# Mutating a minibinder against a VOC family protein

The target is a VOC family protein from Actinomadura.

Target sequence: MPEVSRYAVGAPCWLDLASPDVGASKEFYRGLFGWSSYTLTVDTFGDYEMFTLGGVQGPEVAAMQGLLDSTQQPSWTCYFSTGDAQECSRAVAAAGGQEQAEPRAVAHLGRMAQFADTRGADFGVWEPYEFPGAAVWDEPSALSWVELVAPDVGEARRFYGEVFGWTAVDRPYYRSGYTVWKVDDHPVAGMIPMDEFWPADHPTHWMPYFTVTDCDASAARAVELGARLRVPPSDVPSARFAVMNDPVGARLAIVTQSRVY

Starting binder: MSELAKKIKKRLEEAKEILEESKDEENIQEAQLLLNSALDFWPDVDDSELEEVKDEFEEDDEVYKIIKLYLEKKDLNDVSDLVKEKLGI

Every structure and binding outcome here is a computer prediction, not a measurement.

## Around the target's Phe197 loop

Would phenylalanine 41 to valine, aspartate 44 to alanine and asparagine 77 to histidine be a step backward for this binder?

Result: Yes, predicted binding worsens greatly. The binder's Phe41 normally nestles among target Phe197, Trp198, Pro199 and His202, Asp44 pairs with target Arg230, and Asn77 only grazes the surface. The mutant cannot be placed reliably. Losing the ring and the charge may both hurt, but their effects cannot be separated. The starting design remains the template, the best so far, on which the next is built.

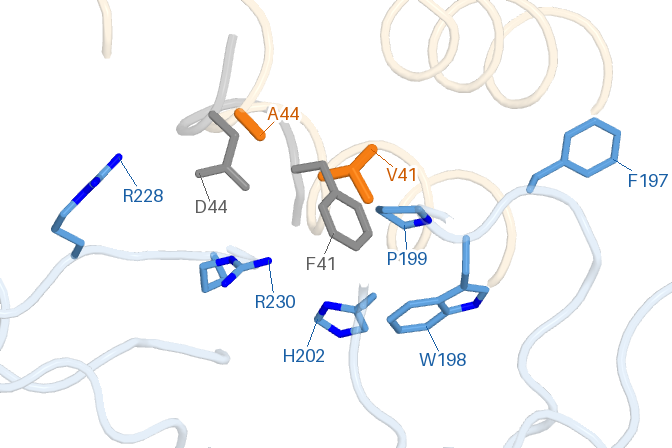
Phenylalanine 41 to valine and aspartate 44 to alanine near target Phe197, Trp198 and Arg230, with old side chains gray, new ones orange and target residues blue. In every panel, a dashed line is a polar contact in that particular model; only those that persist from model to model count as bonds in the text.

What does alanine 38 to isoleucine do to complex formation?

Result: Complex formation is predicted to be favoured, and this design becomes the template. Ala38 only brushes target Phe197, and Ile38 makes no lasting contact, so the benefit is probably indirect. Elsewhere, binder Ile18 and Glu21 now engage target Arg175 and Gln29 reaches target Asp235, while some contacts with target Phe197, Trp198 and Arg230 disappear.

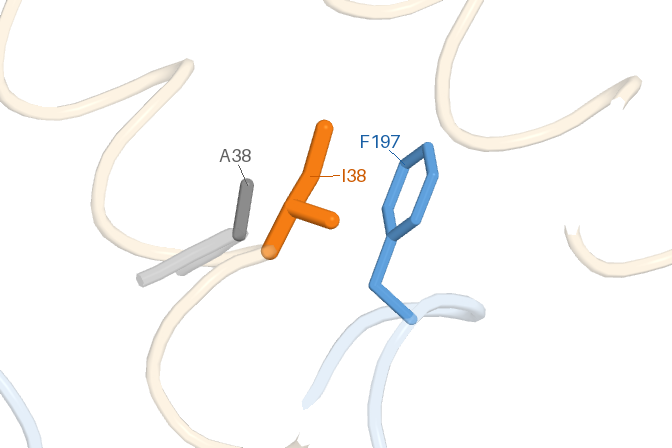
Alanine 38 to isoleucine near target Phe197.

Does a design with lysine 10 to tyrosine bind less or more avidly than the template?

Result: Far less avidly, by prediction. Lys10 forms a salt bridge with target Glu196 and leans on Phe197 beside it, whereas the tyrosine design finds no dependable binding position. The missing positive charge is a plausible cause. Lysine stays.

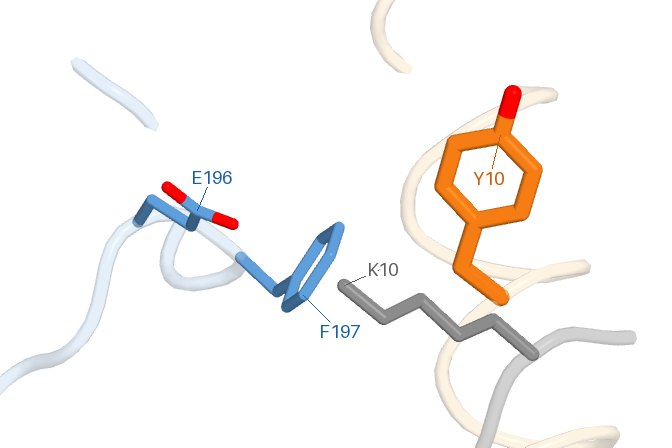
Lysine 10 to tyrosine beside target Glu196 and Phe197.

## Helix 2 and the surface around target Tyr174

Suppose we can afford only designs that improve binding. Does one with leucine 33 to valine, proline 43 to aspartate and asparagine 77 to serine qualify?

Result: It doesn't; predicted binding drops sharply. In the template, Leu33 rests against target Tyr174, Val236 and Phe241, Pro43 meets target Arg228, and Asn77 is marginal. No convincing complex emerges for the mutant. Valine may be too short for that hydrophobic patch, though the other mutations could also be responsible.

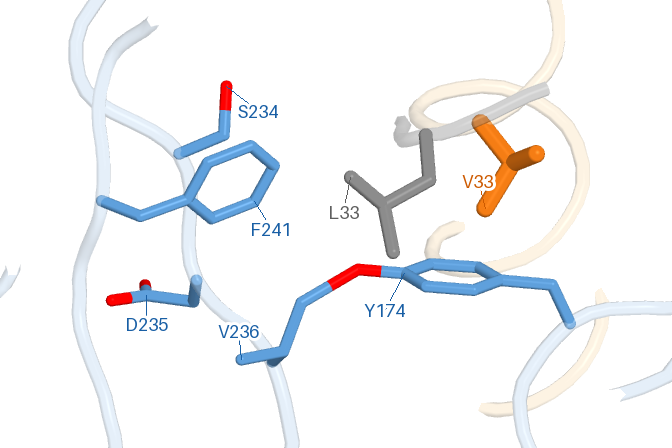
Leucine 33 to valine among target Tyr174, Val236 and Phe241.

If glutamate 21 to alanine, glutamate 30 to tyrosine and leucine 33 to glutamate go into the binder, is the complex more or less stable?

Result: Less stable, as modelled, so the template stands. Ala21 gives up the salt bridge to target Arg175. Tyr30 still touches and hydrogen-bonds to that arginine but loses target Tyr174. Glu33 keeps Tyr174 while letting go of target Val236 and Phe241. Lost charge pairing and lost hydrophobic contact may both contribute.

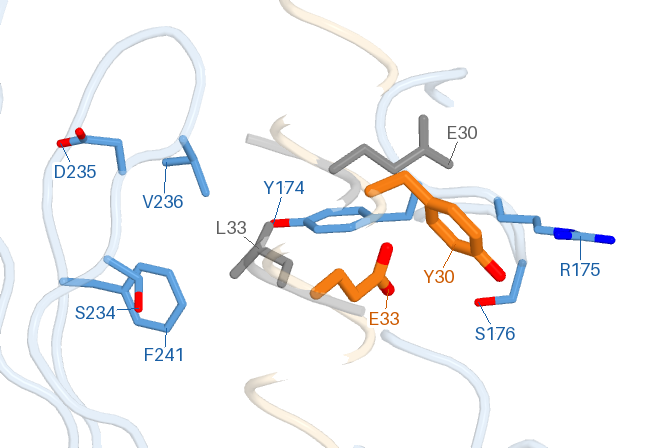
Glutamate 30 to tyrosine and leucine 33 to glutamate near target Tyr174, Arg175, Val236 and Phe241.

Consider asparagine 36 to leucine: better binder, worse binder, or equivalent?

Result: A worse binder in the prediction, and it is set aside. Asn36 lies against target Val231 and Pro232 and hydrogen-bonds to target Ser234. The mutant's placement is uncertain. Leucine is similar in size, but its side chain cannot hydrogen-bond, which suggests that the polar amide matters.

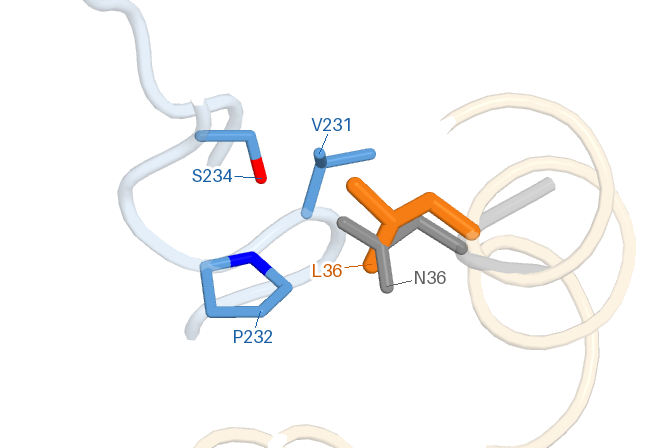
Asparagine 36 to leucine beside target Val231, Pro232 and Ser234.

Would isoleucine 18 to serine, glutamate 21 to threonine and glutamate 30 to aspartate set the binder back?

Result: Yes, computed binding is much weaker, and the template is unchanged. All three original residues engage target Arg175: Ile18 by packing, Glu21 by a salt bridge, and Glu30 by packing and a hydrogen bond to its backbone. The mutant has no reliable bound arrangement, perhaps because the shorter side chains no longer reach the arginine.

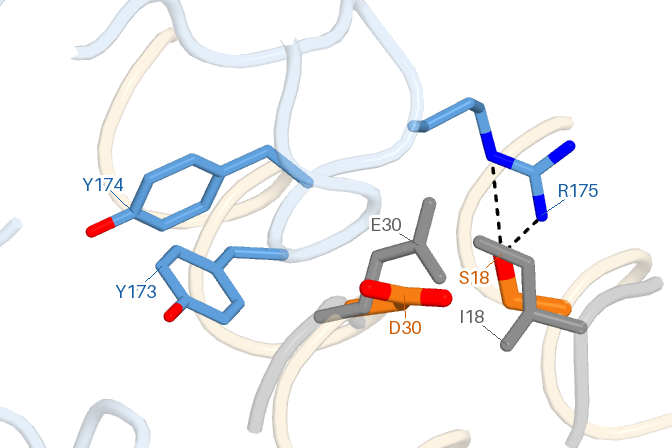
Glutamate 30 to aspartate and isoleucine 18 to serine near target Tyr174 and Arg175.

How does leucine 33 to aspartate, on its own, affect complex formation?

Result: Complex formation is predicted to be strongly disfavoured. Where leucine covers target Tyr174, Val236 and Phe241, aspartate yields no trustworthy fit. Burying a charge among nonpolar groups is costly. Together with the valine and glutamate designs, this suggests a need for both hydrophobicity and reach. Leucine stays.

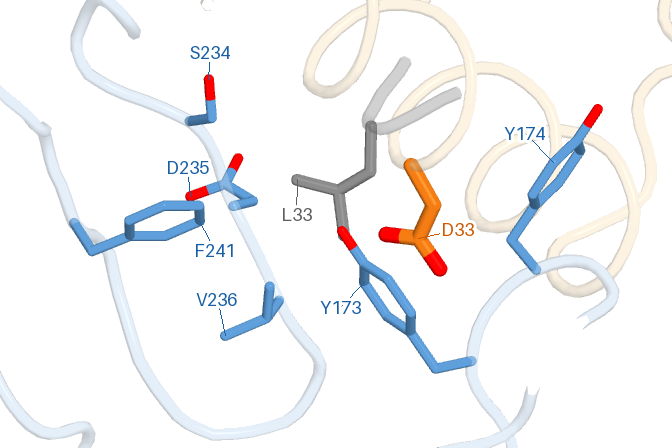
Leucine 33 to aspartate among target Tyr174, Val236 and Phe241.

## The target's Arg230 strand and the helices behind the interface

With leucine 76 to valine, does the binder hold the target less or more avidly than the template?

Result: Far more avidly, according to the prediction, and the new template carries Ile38 and Val76. Both side chains touch target Leu229 and Arg230, and binder Ile38 now reaches target Phe197. The smaller residue may let the binder settle better, but the contacts hardly explain so large a gain.

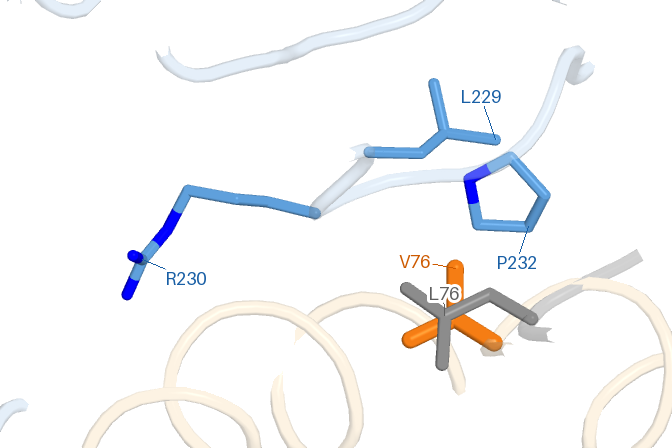
Leucine 76 to valine beside target Leu229, Arg230 and Pro232.

On a budget that covers only improvements, does a design with leucine 39 to histidine, aspartate 40 to glycine and phenylalanine 41 to tyrosine qualify?

Result: It doesn't; expected binding falls steeply, and the binder shifts on the target. His39 still meets target Pro232. Gly40 makes backbone hydrogen bonds but lacks aspartate's salt bridges to target Arg230 and Arg251. Tyr41 leaves target Phe197 and Pro199 for Trp198, His202, Arg230 and Arg251. The lost charge is a likely contributor, although no mutation is tested alone.

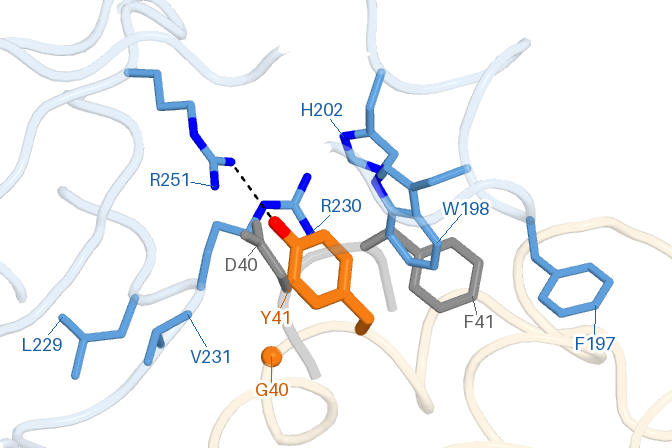
Phenylalanine 41 to tyrosine and aspartate 40 to glycine near target Phe197, Trp198, Arg230 and Arg251.

If the binder takes tryptophan 42 to phenylalanine, glutamate 62 to leucine and valine 63 to isoleucine, is the complex more or less stable?

Result: Much more stable, as computed, and all three join the template. None of these positions holds a contact with the target before or after, though binder Asp40 now presses against target Trp198. The mutations may improve the binder's own packing, but the contacts leave the cause, and each mutation's share, unresolved.

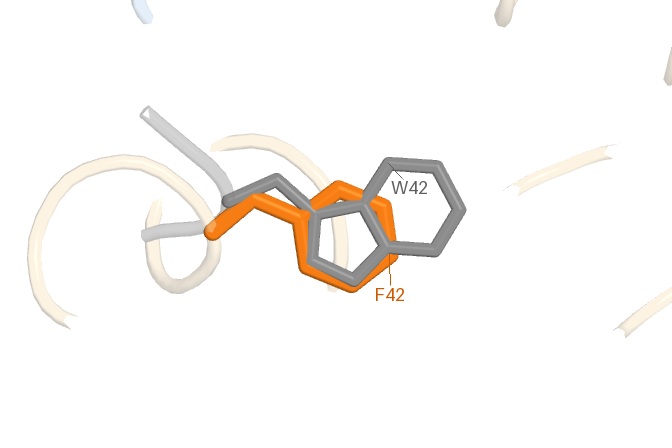
Tryptophan 42 to phenylalanine, with no target residue near enough to draw.

How would you judge leucine 39 to isoleucine: better binder, worse binder, or equivalent?

Result: A worse binder, by prediction, so leucine is retained. Leu39 sits against target Pro232, whereas Ile39 merely skims target Arg230, and binder Asp40 loses target Trp198. The two side chains are isomers, so branching closer to the backbone probably spoils the fit.

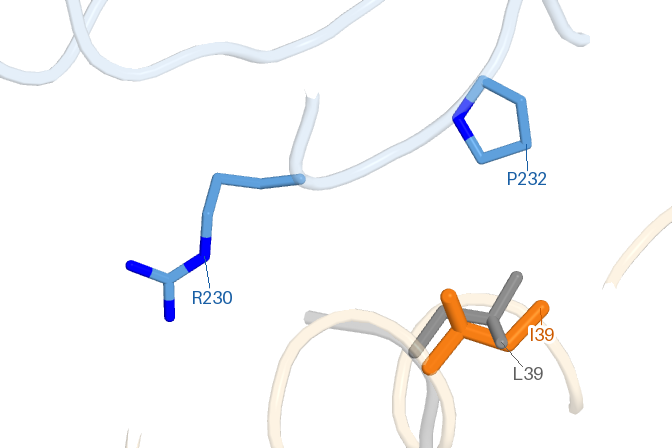
Leucine 39 to isoleucine near target Arg230 and Pro232.

Would valine 76 to leucine be a step backward in the present template?

Result: Yes, modelled binding worsens, and valine stays. Val76 now touches target Leu229, Arg230 and Pro232. Leucine misses the proline, and binder Asp40 and Phe41 both part from target Trp198. This again suggests that extra bulk at position 76 disturbs how helix 2 sits.

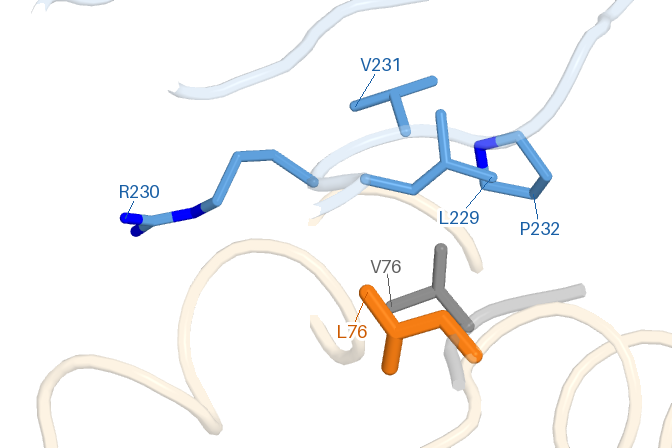
Valine 76 to leucine beside target Leu229, Arg230 and Pro232.

What do you expect valine 76 to tyrosine to do to complex formation?

Result: Complex formation is predicted to be heavily disfavoured, and the template holds. Tyr76 touches the same target residues as valine, while binder Ser37 loses target Phe197. That explains little by itself, but the ranking of valine, leucine and tyrosine is consistent with limited room.

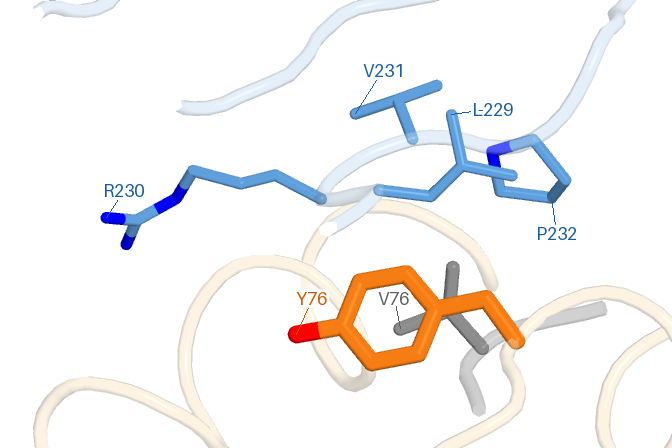
Valine 76 to tyrosine beside target Leu229, Arg230 and Pro232.

## The whole interface

The best design combines alanine 38 to isoleucine, tryptophan 42 to phenylalanine, glutamate 62 to leucine, valine 63 to isoleucine and leucine 76 to valine. It is predicted to bind far better than the starting design, with a confidently modelled interface.

Final binder: MSELAKKIKKRLEEAKEILEESKDEENIQEAQLLLNSILDFFPDVDDSELEEVKDEFEEDDLIYKIIKLYLEKKDVNDVSDLVKEKLGI

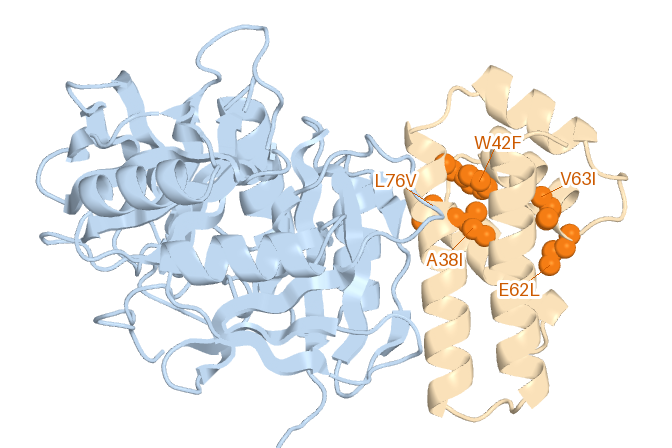
The final complex, with the target pale blue, the binder pale orange and the mutated side chains as orange spheres.

What does this target want from a binder? The predictions favour an interface carried by helix 2, with leucine at 33 for target Tyr174, Val236 and Phe241, leucine at 39 for target Pro232, and phenylalanine at 41 for the target's Phe197 loop. They also favour matched polar partners: binder Asn36 for target Ser234, binder Lys10 for target Glu196, glutamates at 21 and 30 for target Arg175, and aspartates at 40 and 44 for the target's Arg230 and Arg251 patch. The evidence for Phe41 and the acidic binder residues comes only from contacts and combined mutations.

In support, the predictions favour compact valine at 76, isoleucine at 38, and Phe42, Leu62 and Ile63 as a group. They argue against charge at 33, extra bulk at 76, branching near the backbone at 39, and removing the side chains that supply these salt bridges and hydrogen bonds.